# Changes to a minibinder against a helix-turn-helix regulator

The target is a helix-turn-helix transcriptional regulator from Lachnospiraceae.

Target sequence: MRLIAIANLTNDVYRDELPDSYMHALLYHIASLLQEMPIPLSHHKFYPAFSKIRLEILNSPQMDWSVDSMADSVNLSPSYFQHLYKEFFGIPCMREVILARLRLAKFYLSTTDQSIQSLAALCGYESDLHFMKQFKKNMNMTPSQYRASCR

Starting binder sequence: MSIKEFLERFEDDFVEISEEEYKQEEEEEVYKNAEKFEFSYKDDDGNPVRVKVLLSKFGNLFVFIFKDGKILFKVFSREETEELVKEFLSR

All structures and binding changes described here are computational predictions, not experimental observations.

## Trial 1

The binder changes are glutamate 35 to arginine and lysine 70 to methionine, both in strands. The starting design cannot be placed reliably on the target, so neither residue has known contacts. Predicted binding is essentially unchanged. Placement stays uncertain, and the starting design remains the parent sequence.

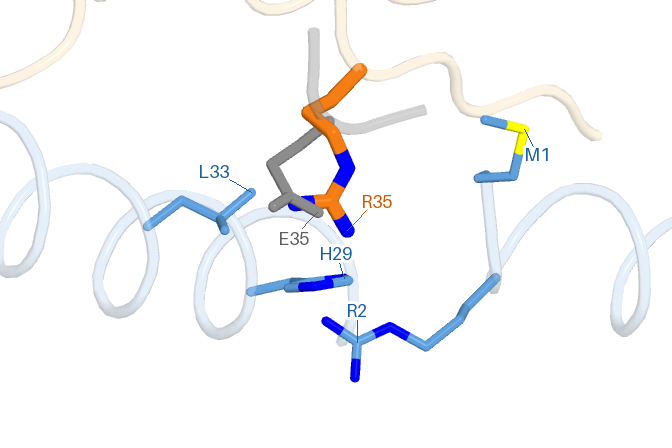
Glutamate 35 to arginine, with the old side chain gray, the new one orange, and target Met1, Arg2, His29 and Leu33 blue. Each close-up shows one of several predicted models, with close polar atoms joined by dashes; a bond that most other predictions lack is treated as absent in the text.

## Trial 2

Lysine 70 changes to tyrosine and valine 85 to tryptophan, again without known contacts. The variant scores below the parent sequence and is dropped. It too lacks a reliable placement, leaving the cause unclear.

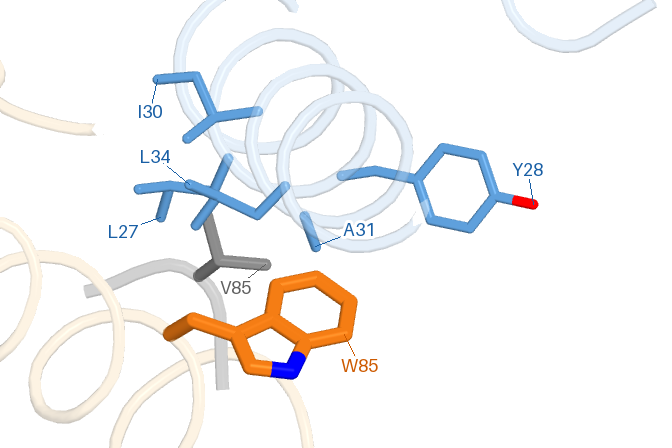
Valine 85 to tryptophan, near target Leu27, Tyr28 and Ala31.

## Trial 3

The changes are isoleucine 3 to valine, in the first helix, and lysine 36 to glycine, in the first strand. Neither has established partners. The modelled interface improves, and both are kept. A defined complex emerges: Val3 rests against target Pro19 and Met23 and forms a backbone hydrogen bond to Asp20, while Gly36 pairs with the backbone of target Ala5. Smaller side chains may let the helix and strand approach more closely.

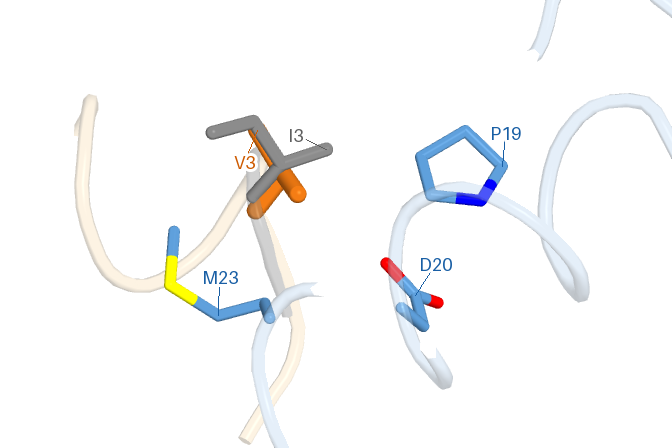
Isoleucine 3 to valine, with target Pro19, Asp20 and Met23.

## Trial 4

Two loop residues change, alanine 34 to arginine and serine 77 to threonine. They graze target Arg2 and Arg54, respectively. The pair is expected to hurt binding and is discarded. Arg34 stays marginal, and Thr77 brushes target Phe89 and Gly90. The binder shifts, gaining contacts elsewhere but losing links to target Arg103, Lys106 and Asn138, which may account for the decline.

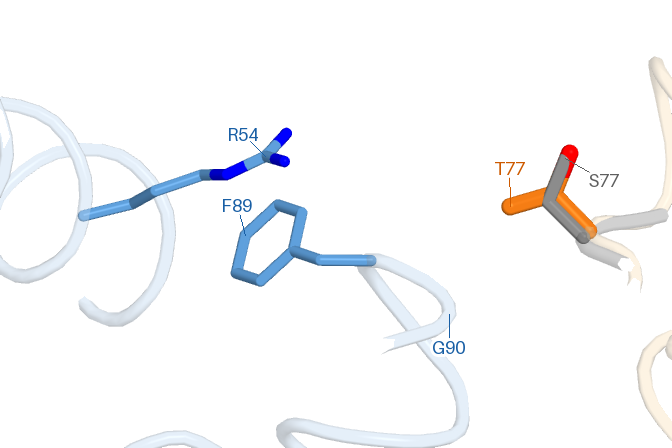
Serine 77 to threonine, with target Arg54, Phe89 and Gly90.

## Trial 5

This trial changes glutamate 38 to aspartate, tyrosine 41 to phenylalanine and valine 75 to isoleucine. Glu38 pairs with the target backbone at Ala5 and Ala7 and touches Ile6; Tyr41 contacts target Leu9 and Pro19; Val75 meets target Ile91. The variant is predicted to bind more weakly and is dropped. Backbone pairing survives, but the Ile6 and Leu9 contacts disappear, and Ile75 moves to target His83 and Glu87. The binder's displacement, which again breaks the links to target Arg103 and Lys106, may contribute.

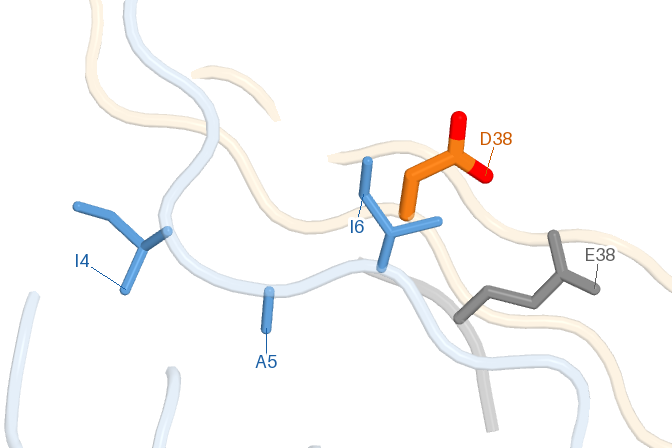
Glutamate 38 to aspartate, beside target Ile4, Ala5 and Ile6.

## Trial 6

Phenylalanine 37 changes to arginine and serine 56 to alanine. The ring lies against target Leu26, His29 and Leu33, while the serine skims target Met37. The modelled interface deteriorates, so the parent sequence stands. Placement becomes uncertain, plausibly because a charge suits this largely hydrophobic site poorly.

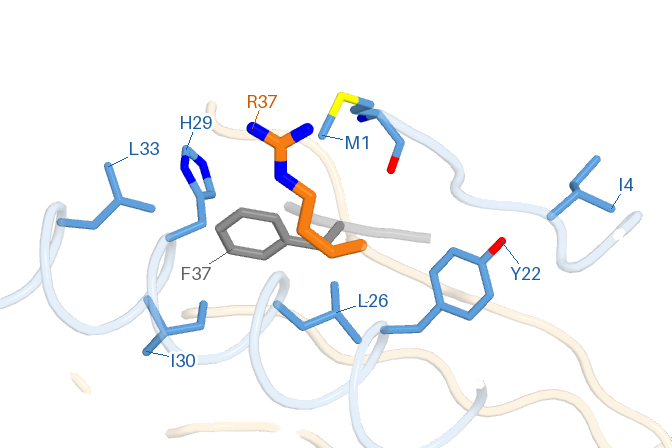
Phenylalanine 37 to arginine, among target Leu26, His29, Ile30 and Leu33.

## Trial 7

The changes are phenylalanine 6 to glutamate and glutamate 35 to asparagine. Phe6 covers target Met23; Glu35 contacts target Leu33 and forms a salt bridge with Arg2. The variant is predicted to bind far more weakly and is dropped. No reliable complex remains. A carboxylate in place of the ring and a shorter side chain at 35 could each cost nonpolar contact.

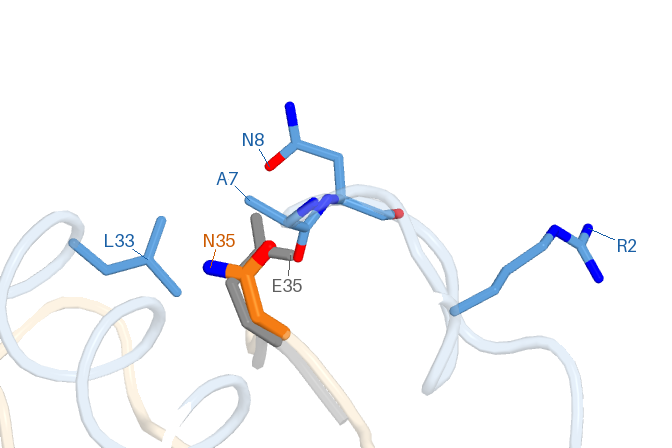
Glutamate 35 to asparagine, with target Arg2 and Leu33.

## Trial 8

Glutamate 11 changes to tyrosine, as does serine 40. Glu11 has no consistent partner, whereas Ser40 pairs with the target backbone at Ala7 and Leu9. The variant scores below the parent sequence and is discarded. Its placement is uncertain; a bulky ring might disturb strand pairing, though either change could be responsible.

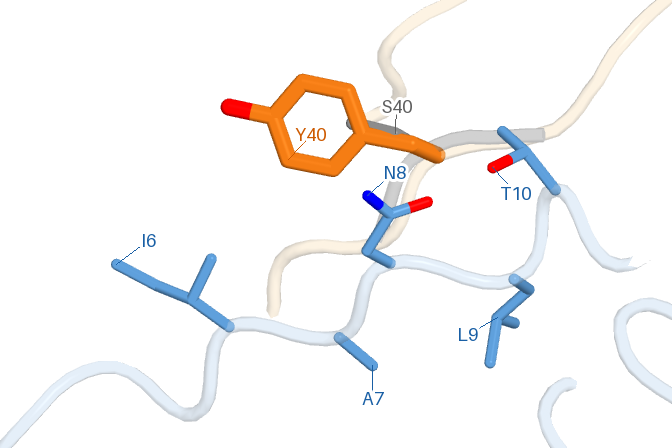
Serine 40 to tyrosine, overlaid on the parent sequence's pose beside target Ile6 through Thr10.

## Trial 9

Glutamate 35 changes to glutamine and phenylalanine 37 to tryptophan. Glu35 engages target Arg2 and Leu33, and Phe37 engages target Leu26, His29 and Leu33. The pair is predicted to strengthen binding and is carried forward. Gln35 gives up the salt bridge and contacts target Ile4 and Leu33. Trp37 retains the ring's partners, adds target Ile4 and Ile30, and hydrogen bonds to His29. The larger indole probably fills the site better, although its effect is not isolated.

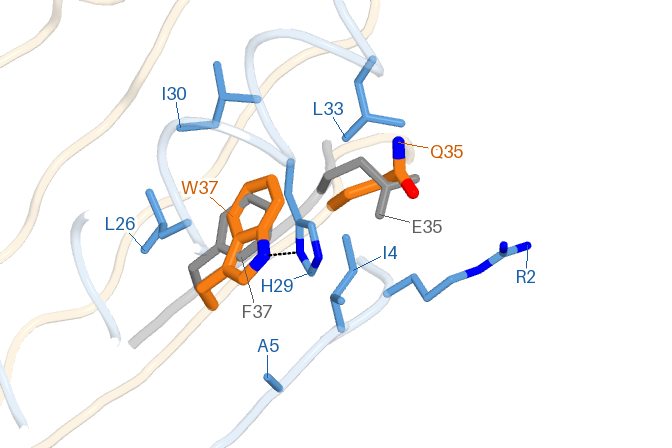
Phenylalanine 37 to tryptophan and glutamate 35 to glutamine, with target Arg2, Ile4, Leu26, His29, Ile30 and Leu33.

## Trial 10

Two loop positions change, glutamate 16 to glutamine and lysine 57 to proline. Glu16 hydrogen bonds to target Asn140, and Lys57 grazes target Met37. The variant is predicted to bind more tightly and becomes the parent sequence. Gln16 touches Asn140 without that bond, and Pro57 stays peripheral. These contacts do not explain the gain; proline may stiffen the loop.

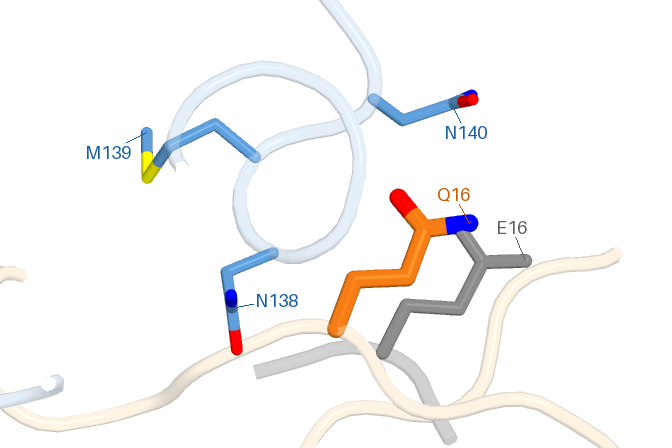
Glutamate 16 to glutamine, beside target Asn138, Met139 and Asn140.

## Trial 11

The changes are aspartate 13 to glutamate and asparagine 60 to methionine. Asp13 forms a salt bridge with target Arg103; Asn60 touches target Gly90 and hydrogen bonds to the backbone of Glu87. The modelled interface deteriorates sharply, and both are dropped. The new residues make only glancing contacts, and binder Glu25 loses its salt bridge to target Lys86. These polar links probably depend on side-chain length and geometry as well as charge.

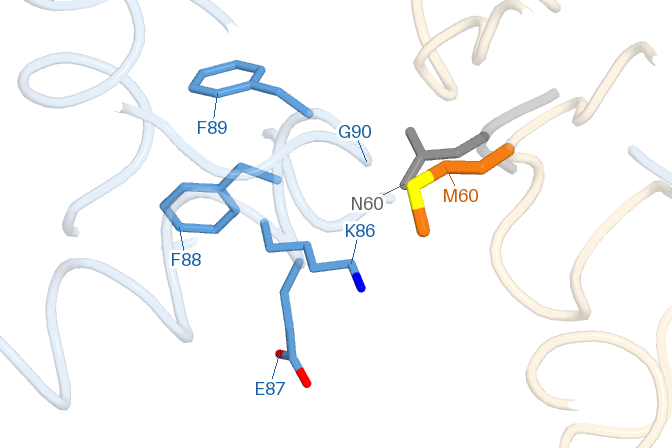
Asparagine 60 to methionine, beside target Lys86 through Gly90.

## Trial 12

Valine 15 changes to isoleucine and glycine 59 to glutamate. Val15 rests against target Leu99, and Gly59 lies just within reach of target Leu34 and Met37. The pair is expected to hurt binding substantially and is discarded. The binder can no longer be placed reliably, perhaps because glutamate brings bulk and charge to a nonpolar surface.

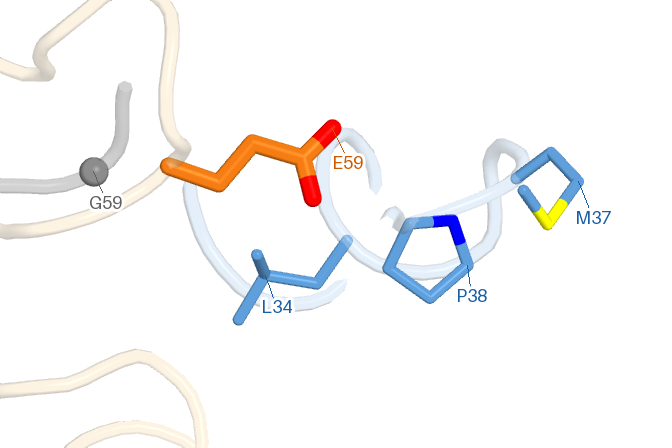
Glycine 59 to glutamate, near target Leu34, Met37 and Pro38.

## Trial 13

This trial changes methionine 1 to glycine, glutamate 25 to tyrosine and tyrosine 41 to phenylalanine. On the target, Met1 brushes Met23, Glu25 forms a salt bridge with Lys86, and Tyr41 contacts Pro19. The variant scores above the parent sequence, and all three are kept. Gly1 skims target Asp20, Tyr25 meets target Ile91, and Phe41 reaches both target Leu9 and Pro19. Binder Ser2 gains hydrogen bonds to target Asp20 and His24. These additions may outweigh the lost salt bridge and Asn60's lost hydrogen bond. Phe41 also appears in the lower-scoring trial 5, so its own contribution is unresolved.

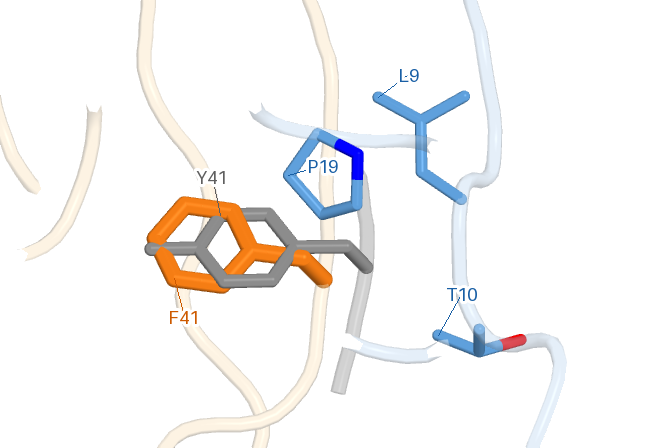
Tyrosine 41 to phenylalanine, with target Leu9, Thr10 and Pro19.

## Trial 14

The changes are valine 3 to tryptophan, glutamate 21 to tyrosine and phenylalanine 62 to valine. On the target, Val3 engages Pro19, Asp20 and Met23, Glu21 forms a salt bridge with Arg95, and Phe62 covers Gly90. Predicted binding weakens greatly, so the parent sequence stands. Trp3 reaches target Leu26, but Tyr21 contacts Arg95 without a charge pair and Val62 has no steady partner. Links to target His24, Arg103 and Asn138 also vanish, and these losses probably exceed the added packing.

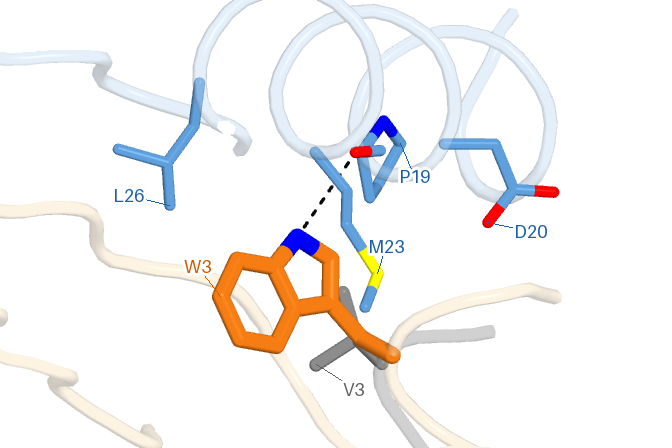
Valine 3 to tryptophan, with target Pro19, Asp20, Met23 and Leu26.

## Trial 15

Phenylalanine 39 changes to tryptophan and leucine 89 to tyrosine. Phe39 contacts target Ala7, Leu9 and Tyr22; Leu89 contacts target His24, Leu27 and Tyr28. The variant scores far below the parent sequence and is dropped. Trp39 touches only target Tyr22 and Leu26, and Tyr89 only target Tyr28, whose backbone it hydrogen bonds. Links to target Asp20, His24 and Arg103 break, suggesting that one or both larger side chains fit poorly.

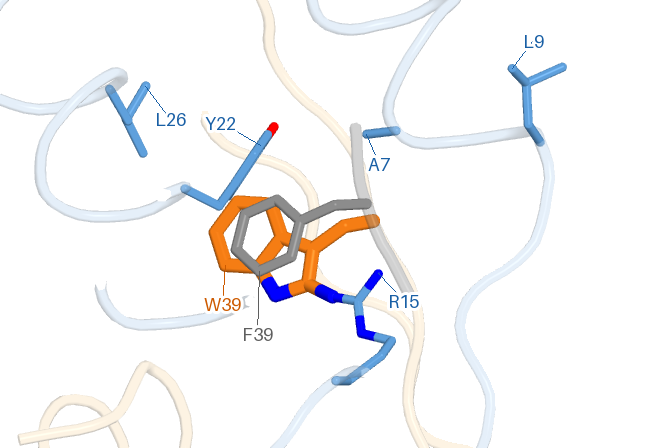
Phenylalanine 39 to tryptophan, with target Ala7, Leu9, Tyr22 and Leu26.

## Final design and target preferences

The best design combines the changes from trials 3, 9, 10 and 13. It has a confidently modelled interface and is predicted to bind far more tightly than the starting design.

Final binder sequence: GSVKEFLERFEDDFVQISEEEYKQYEEEEVYKNAQGWEFSFKDDDGNPVRVKVLLSPFGNLFVFIFKDGKILFKVFSREETEELVKEFLSR

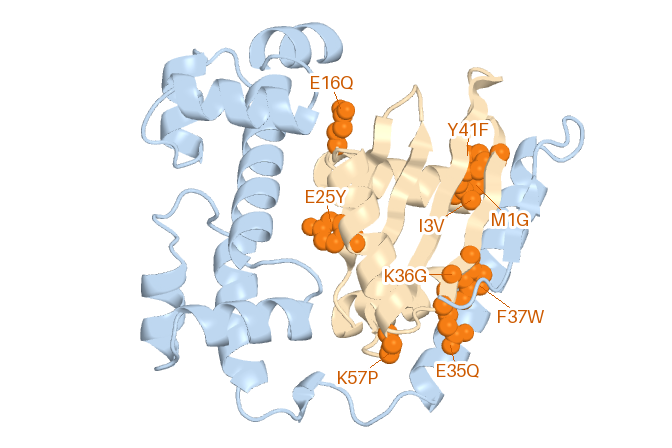
The final complex, with the target pale blue, the binder pale orange and side chains that differ from the start as orange spheres.

The predictions favor a binder strand, through Gly36, Glu38 and Ser40, that pairs with the target backbone between Arg2 and Leu9. Aromatic side chains alternate along it: Trp37 against target Ile4, Leu26, His29, Ile30 and Leu33, Phe39 against target Leu9 and Tyr22, and Phe41 against target Leu9 and Pro19. Nonpolar binder residues Val3, Phe6, Phe88 and Leu89 cover the target helix from Pro19 to Tyr28, while Tyr25, Phe62, Phe73 and Val75 meet target Gly90 and Ile91. Acidic binder residues Asp13, Glu21, Glu28 and Glu80 complement target Arg103, Arg95, Lys86 and Arg54, respectively.

Because changes are always combined, individual preferences remain inferences. The predictions argue against charge at binder positions 6, 37 and 59, large added bulk at 3, 39, 40 and 89, and changes that break the salt bridge to target Arg103.